Interviewer: This site on the small ubiquitin-related modifier, SUMO, mixes greasy side chains, charged groups and an exposed strand edge, and a binder must make up for the water it displaces from the polar ones.

The target is: VANKKPKEGVKTENNDHINLKVVGQDSSVVQFKIKRHTPLSKLMKCLSMRQIRFQFDGQPINETDTPAQLEMEDEDTIDVFQQQTGSVC

The starting minibinder, 93 residues long, is: SYVLREYIVSFEIESDGEVFPFNIPVTLEVREEMGERERRRVRRRLEEIRDLLSFIAAAQFELLRRQGVTSRAELMRLIRQALRRFIRFMLNN

In silico complex, binder last:
Amino acid sequence: VANKKPKEGVKTENNDHINLKVVGQDSSVVQFKIKRHTPLSKLMKCLSMRQIRFQFDGQPINETDTPAQLEMEDEDTIDVFQQQTGSVC
Amino acid sequence: SYVLREYIVSFEIESDGEVFPFNIPVTLEVREEMGERERRRVRRRLEEIRDLLSFIAAAQFELLRRQGVTSRAELMRLIRQALRRFIRFMLNN
């Protein structure tokens, strides 16, 4: 397929994306990509309504945080929990 | 001066060396006249959406696997449902 460019990542920019991993309790790890400066506010607000919580480095991730503000680096791990105490739906 | 346009947001997540690709339709209000500034705004918006959808997909994958869902097809179906819910939430807020 000689028609394809040799580097497919020409749209990749320096300091663009980091690879983060989501882990649960003794579960497999799932990797995804995100830019360091992507605002997480709507995501956290939406998922907190469904009782899904995240922690990084033992600290809850707040609505106003970005990966950069939390000093996340490539290959860092985020813990995910689904809490029952707010089971009001 | 605004119209609705549908975009396909594409990304993937990875678990145990297996790749799970997603192609998710997202409808945005965009200015009818697509100048360079509006194109940049839309691009930034779609990149943010892609990142957030990737995060949700990874989180849902992990939570569903913990609940015992192991079928690739069922995981993908359930994750797509969660992504659609998030998109509705995001566009209404």

What is the evidence here?

Designer: Structures and binding outcomes are all computed, with no experiment behind them. Each variant is compared with the template, the best design so far. Mutations are always in the binder.

Interviewer: Take E14T/A59T. E14 pairs its backbone with target Q31, and A59, in the first helix, rests on target F54. Does binding get worse or better?

Designer: Better, the predictions say, so this becomes the template. Both threonines keep the old contacts, which leaves the gain unexplained, and neither can be credited alone.

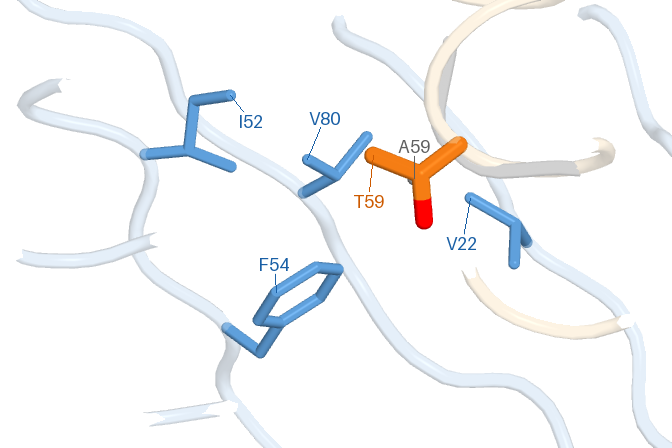
A59T near target V22, I52, F54 and V80, with the old side chain gray, the new one orange and target residues blue. In every panel, a dashed line is a polar contact in that particular model; the text goes by what most predictions agree on, which may be fewer bonds.

Interviewer: S15 hydrogen-bonds to the backbone of target V29, while F55, in the first helix, sits among target F32, L40, L43, M44, F54 and I78. How would S15Y/F55A change engagement?

Designer: It weakens predicted engagement. Y15 trades the hydrogen bond for contact with target S28, and A55 reaches only F32 and L43. An underfilled pocket may contribute, despite a new salt bridge from binder R65 to target D26.

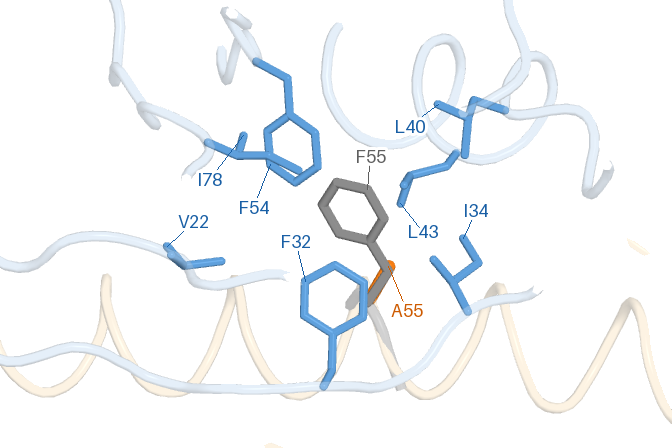
F55A among target F32, L40, L43, F54 and I78.

Interviewer: F55M alone replaces the ring in that same pocket. Is it a stronger binder than the template?

Designer: No, it is predicted to be weaker. Methionine retains target F32, L43 and F54 but loses L40, M44 and I78. A slim, flexible chain probably fills this space less well than a ring.

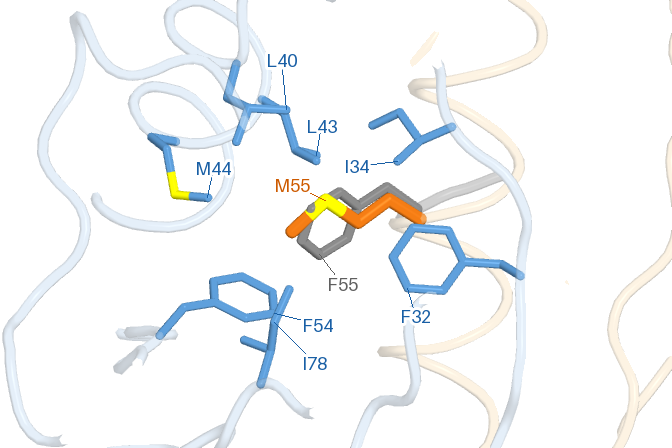
F55M among target F32, L40, L43, M44, F54 and I78.

Interviewer: E47 forms a salt bridge with target K35, and F86, in the second helix, lies against target L43 and C46. After E47L/F86L, is binding more or less avid?

Designer: Far less avid in the prediction, with no reliable placement on the target. Leucine can supply neither the charge nor the aromatic face, and either loss could be responsible.

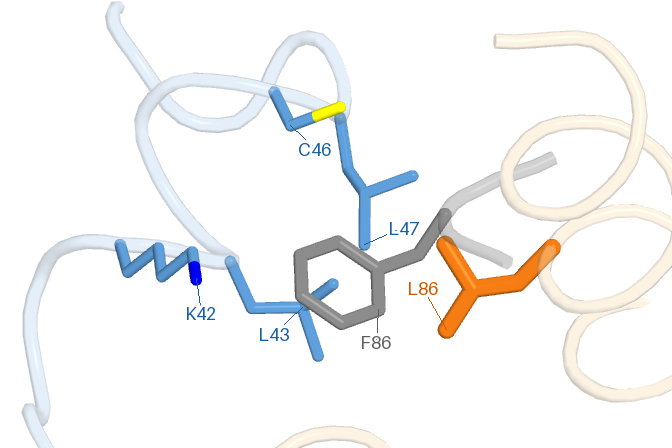
F86L beside target K42, L43, C46 and L47.

Interviewer: A82 has no steady partner on the target, while F89 leans on target K45, C46 and M49. A82L/F89I: keep or toss?

Designer: Toss; predicted binding falls sharply, and the complex becomes uncertain. Isoleucine may lack the ring's reach, or the added leucine may crowd the binder's second helix.

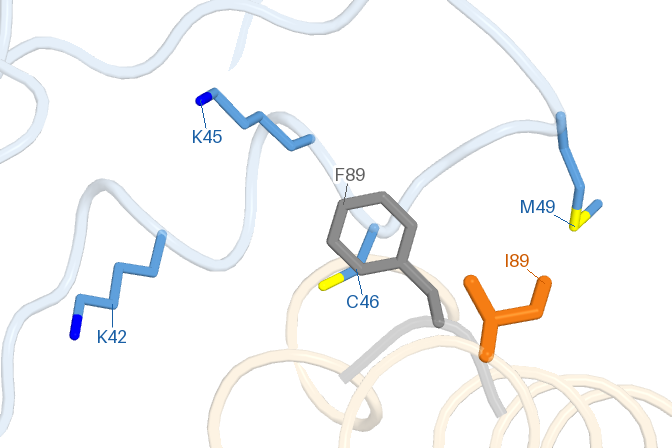
F89I beside target K42, K45, C46 and M49.

Interviewer: F89R alone changes the residue facing target K45, C46 and M49. Worse or better?

Designer: Much worse, as modelled, with no convincing bound arrangement. This isolates position 89. Arginine likely sacrifices nonpolar packing while bringing positive charge toward target K42 and K45.

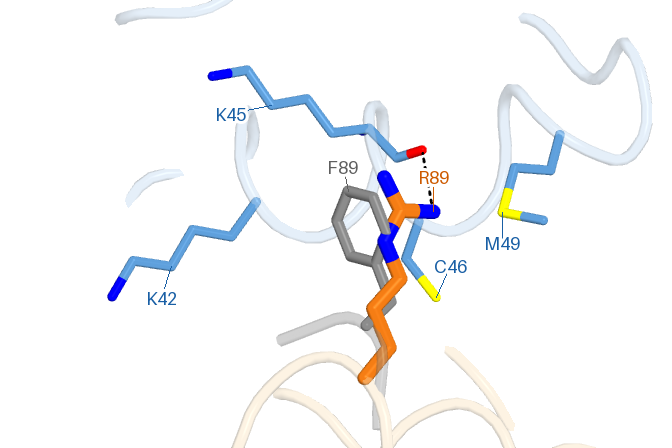
F89R beside target K42, K45, C46 and M49.

Interviewer: D51 touches target I34 and hydrogen-bonds to T38 and the K35 backbone. L52 contacts target T38 and L43. What does D51W/L52F do to engagement?

Designer: It greatly weakens computed engagement, and the binder finds no clear seat. Tryptophan cannot accept hydrogen bonds as aspartate does, and adjacent bulky rings may not fit.

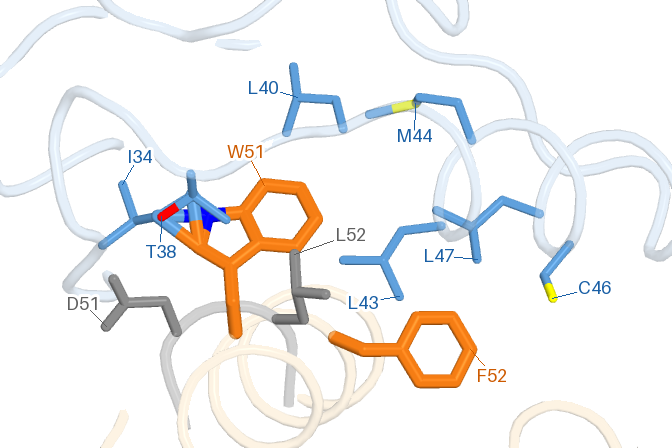
D51W/L52F near target I34, T38, L40 and L43.

Interviewer: R50 hydrogen-bonds to target H17, and F61 covers target V30. Is R50A/F61A stronger than the template?

Designer: No, it is expected to be far weaker, with no dependable docking. Alanine strips away both a polar group and a nonpolar cover, and their costs cannot be separated here.

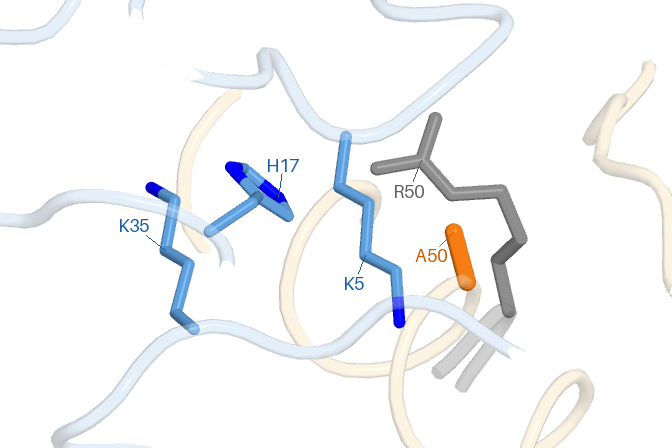
R50A near target K5, H17 and K35.

Interviewer: D16, in a loop, only grazes target V29, and F61 again lies on target V30. Does D16E/F61M bind more or less avidly?

Designer: Apparently neither; predicted binding is about the same, so the template stays. Both new residues keep those contacts, though binder S15 loses its hydrogen bond. Position 61 seems not to need a ring.

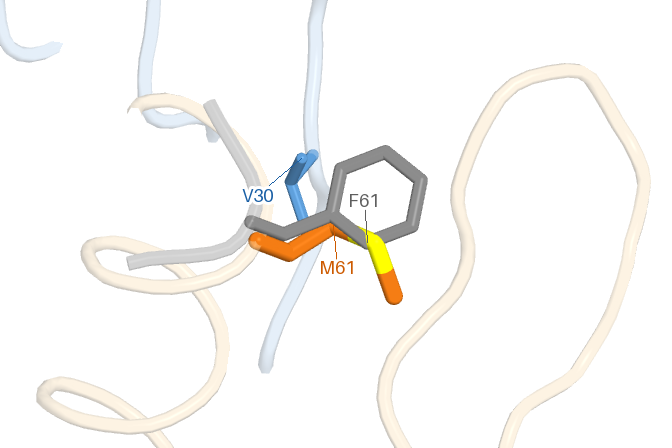
F61M against target V30.

Interviewer: Q60 just brushes target I52, and F89 meets target K45, C46 and M49. Q60R/F89I: keep or toss?

Designer: Toss; modelled binding is far worse, without a trustworthy complex. Both variants carrying F89I fare badly, which casts suspicion on it, although each includes another mutation.

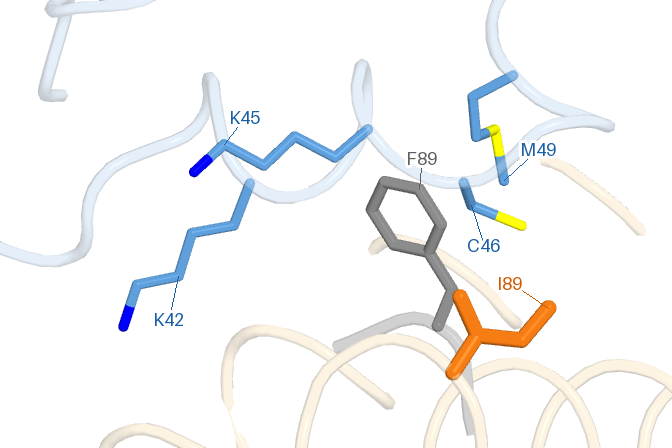
F89I facing target K42, K45, C46 and M49.

Interviewer: Consider F61L/E62I. F61 covers target V30. E62 touches target V23 and G24, hydrogen-bonds to S28 and the G24 backbone, and lies near D26. Does binding get worse or better?

Designer: Better, by prediction, and both mutations enter the template. L61 still covers V30, while I62 nestles against target V22, V23, G24, V30 and V80. Nonpolar packing and relief from D26's like charge plausibly outweigh the lost hydrogen bonds, though L61 may contribute too.

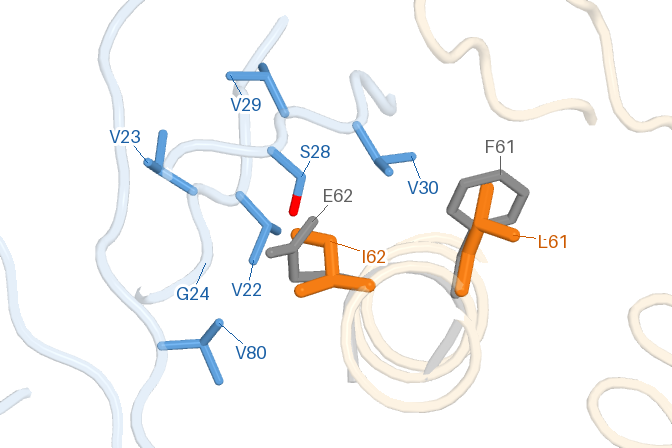
F61L/E62I near target V22, V23, G24, V30 and V80.

Interviewer: I56, in the first helix, contacts target L43 and L47. How would I56F change engagement?

Designer: It strengthens predicted engagement and is carried forward. F56 meets the same leucines, perhaps covering them more fully with its broad face. Binder F89 also picks up contact with target M49.

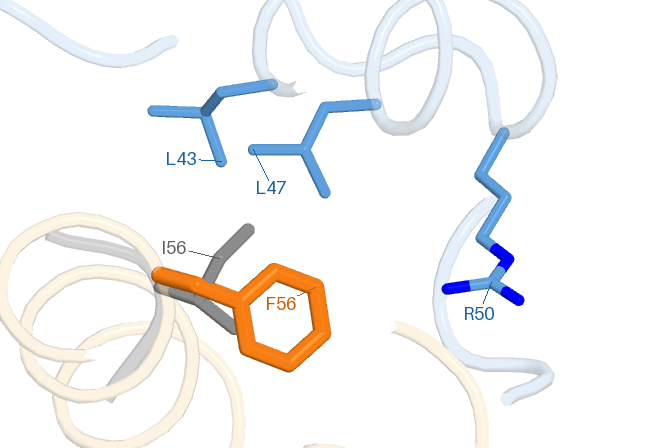
I56F beside target L43, L47 and R50.

Interviewer: With F56 on those leucines and L61 on target V30, is F56W/L61W a stronger binder?

Designer: No, weaker in the model. W56 adds target I52 and W61 keeps V30, but binder F55 loses target M44. The larger rings may disturb neighbouring packing, so extra contact need not mean better fit.

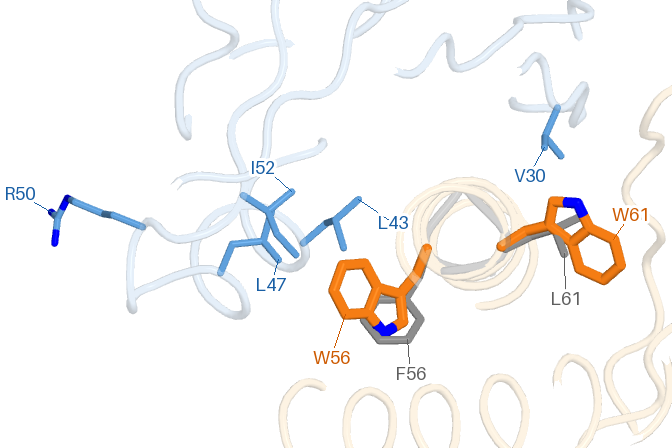
F56W/L61W near target V30, L43, L47 and I52.

Interviewer: I13, on the binder's strand, touches target V30, and F89 now spans target K42, K45, C46 and M49. After I13L/F89R, is binding more or less avid?

Designer: Less avid, the calculation suggests. L13 keeps V30, but R89 merely skims M49, and binder I62 slips off target V23 and V80. Given its earlier result alone, F89R is the likelier cause, although this time the binder still docks.

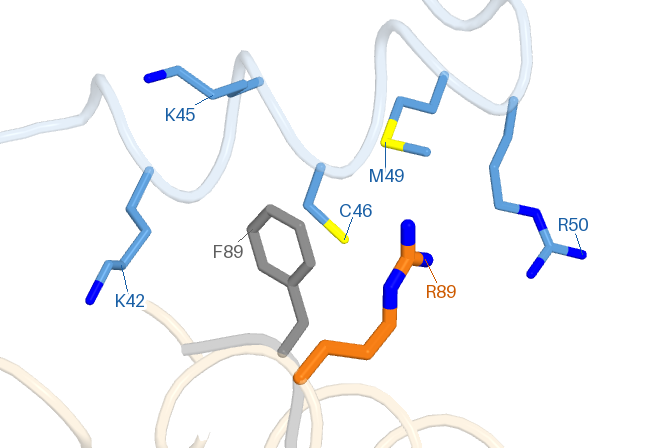
F89R near target K42, K45, C46, M49 and R50.

Interviewer: Q60 now lightly touches target L47, and L63 rests on target I52. Q60V/L63M: keep or toss?

Designer: Either; predicted binding is essentially unaffected, and the template stays. V60 makes no steady contact, while M63 shifts to target V80 and Q82, perhaps exchanging one modest contact for another.

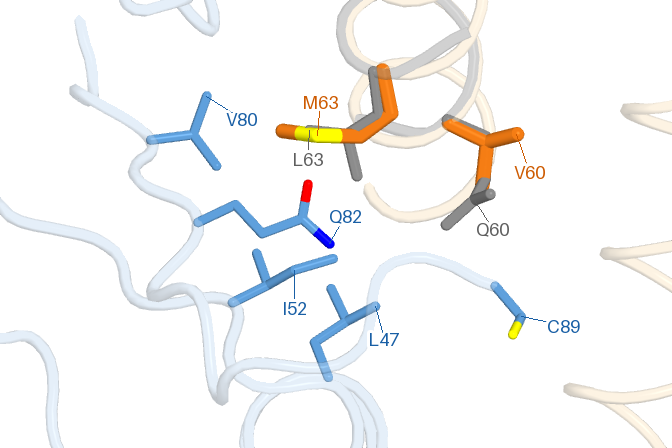
Q60V/L63M near target L47, I52, V80 and Q82.

Interviewer: I13 sits on target V30, and F55 fills the pocket that includes target F32, L43 and F54. Is I13V/F55K worse or better?

Designer: Far worse, as computed, with no credible binding position. Burying lysine's charge among hydrocarbons is probably costly, consistent with the other losses when F55 is replaced, though I13V may add to it.

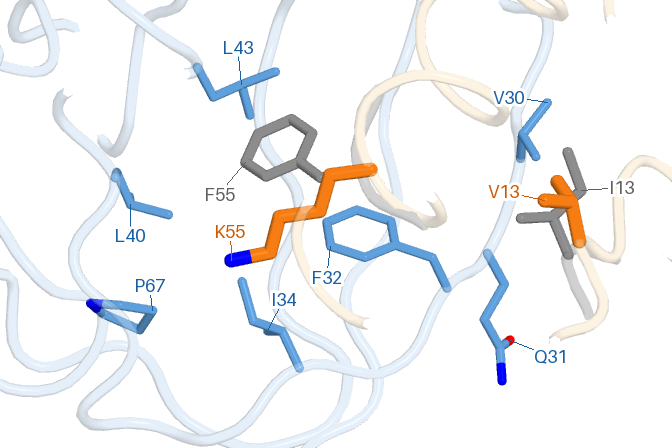
I13V/F55K laid onto the template's pose, near target V30, F32, I34, L40 and L43.

Interviewer: Which design comes out best overall?

Designer: The one carrying E14T/I56F/A59T/F61L/E62I. It is predicted to bind far better than the start, with a confidently modelled interface.

Its sequence is: SYVLREYIVSFEITSDGEVFPFNIPVTLEVREEMGERERRRVRRRLEEIRDLLSFFAATQLILLRRQGVTSRAELMRLIRQALRRFIRFMLNN

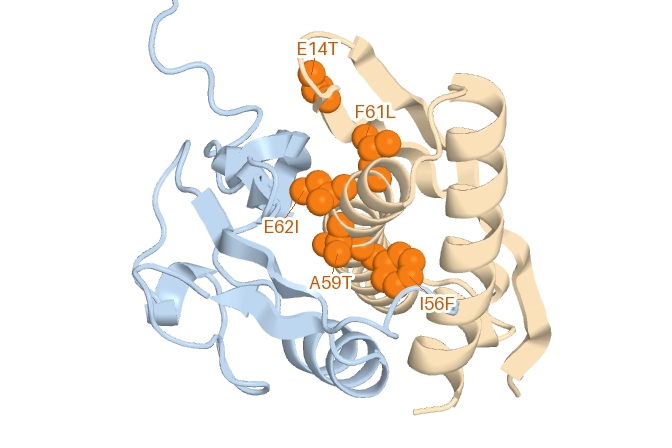
The whole final complex, with the target pale blue, the binder pale orange and side chains that differ from the start as orange spheres.

Interviewer: So what does this target want from a binder?

Designer: The predictions favor a nonpolar helix face laid between the target's strand and helix. Phenylalanine suits binder position 55 in the pocket, 56 over target L43 and L47, and 89 along the target helix, probably helped by F86. Leucine at 61 with isoleucine at 62 suits the valine-rich patch around target V30.

Around that core, the favored design retains polar anchors: backbone pairing from binder position 14 to target Q31, hydrogen bonds from binder S15 and D51, and the salt bridge from binder E47 to target K35. Positions 16, 60 and 63 appear more tolerant.

The predictions argue against smaller side chains at 55 and arginine at 89. With less certainty, because the mutations come in pairs, they also disfavor charge at 55, isoleucine at 89, bulky rings at 51 and 52, alanines at 50 and 61, and tryptophans at 56 and 61.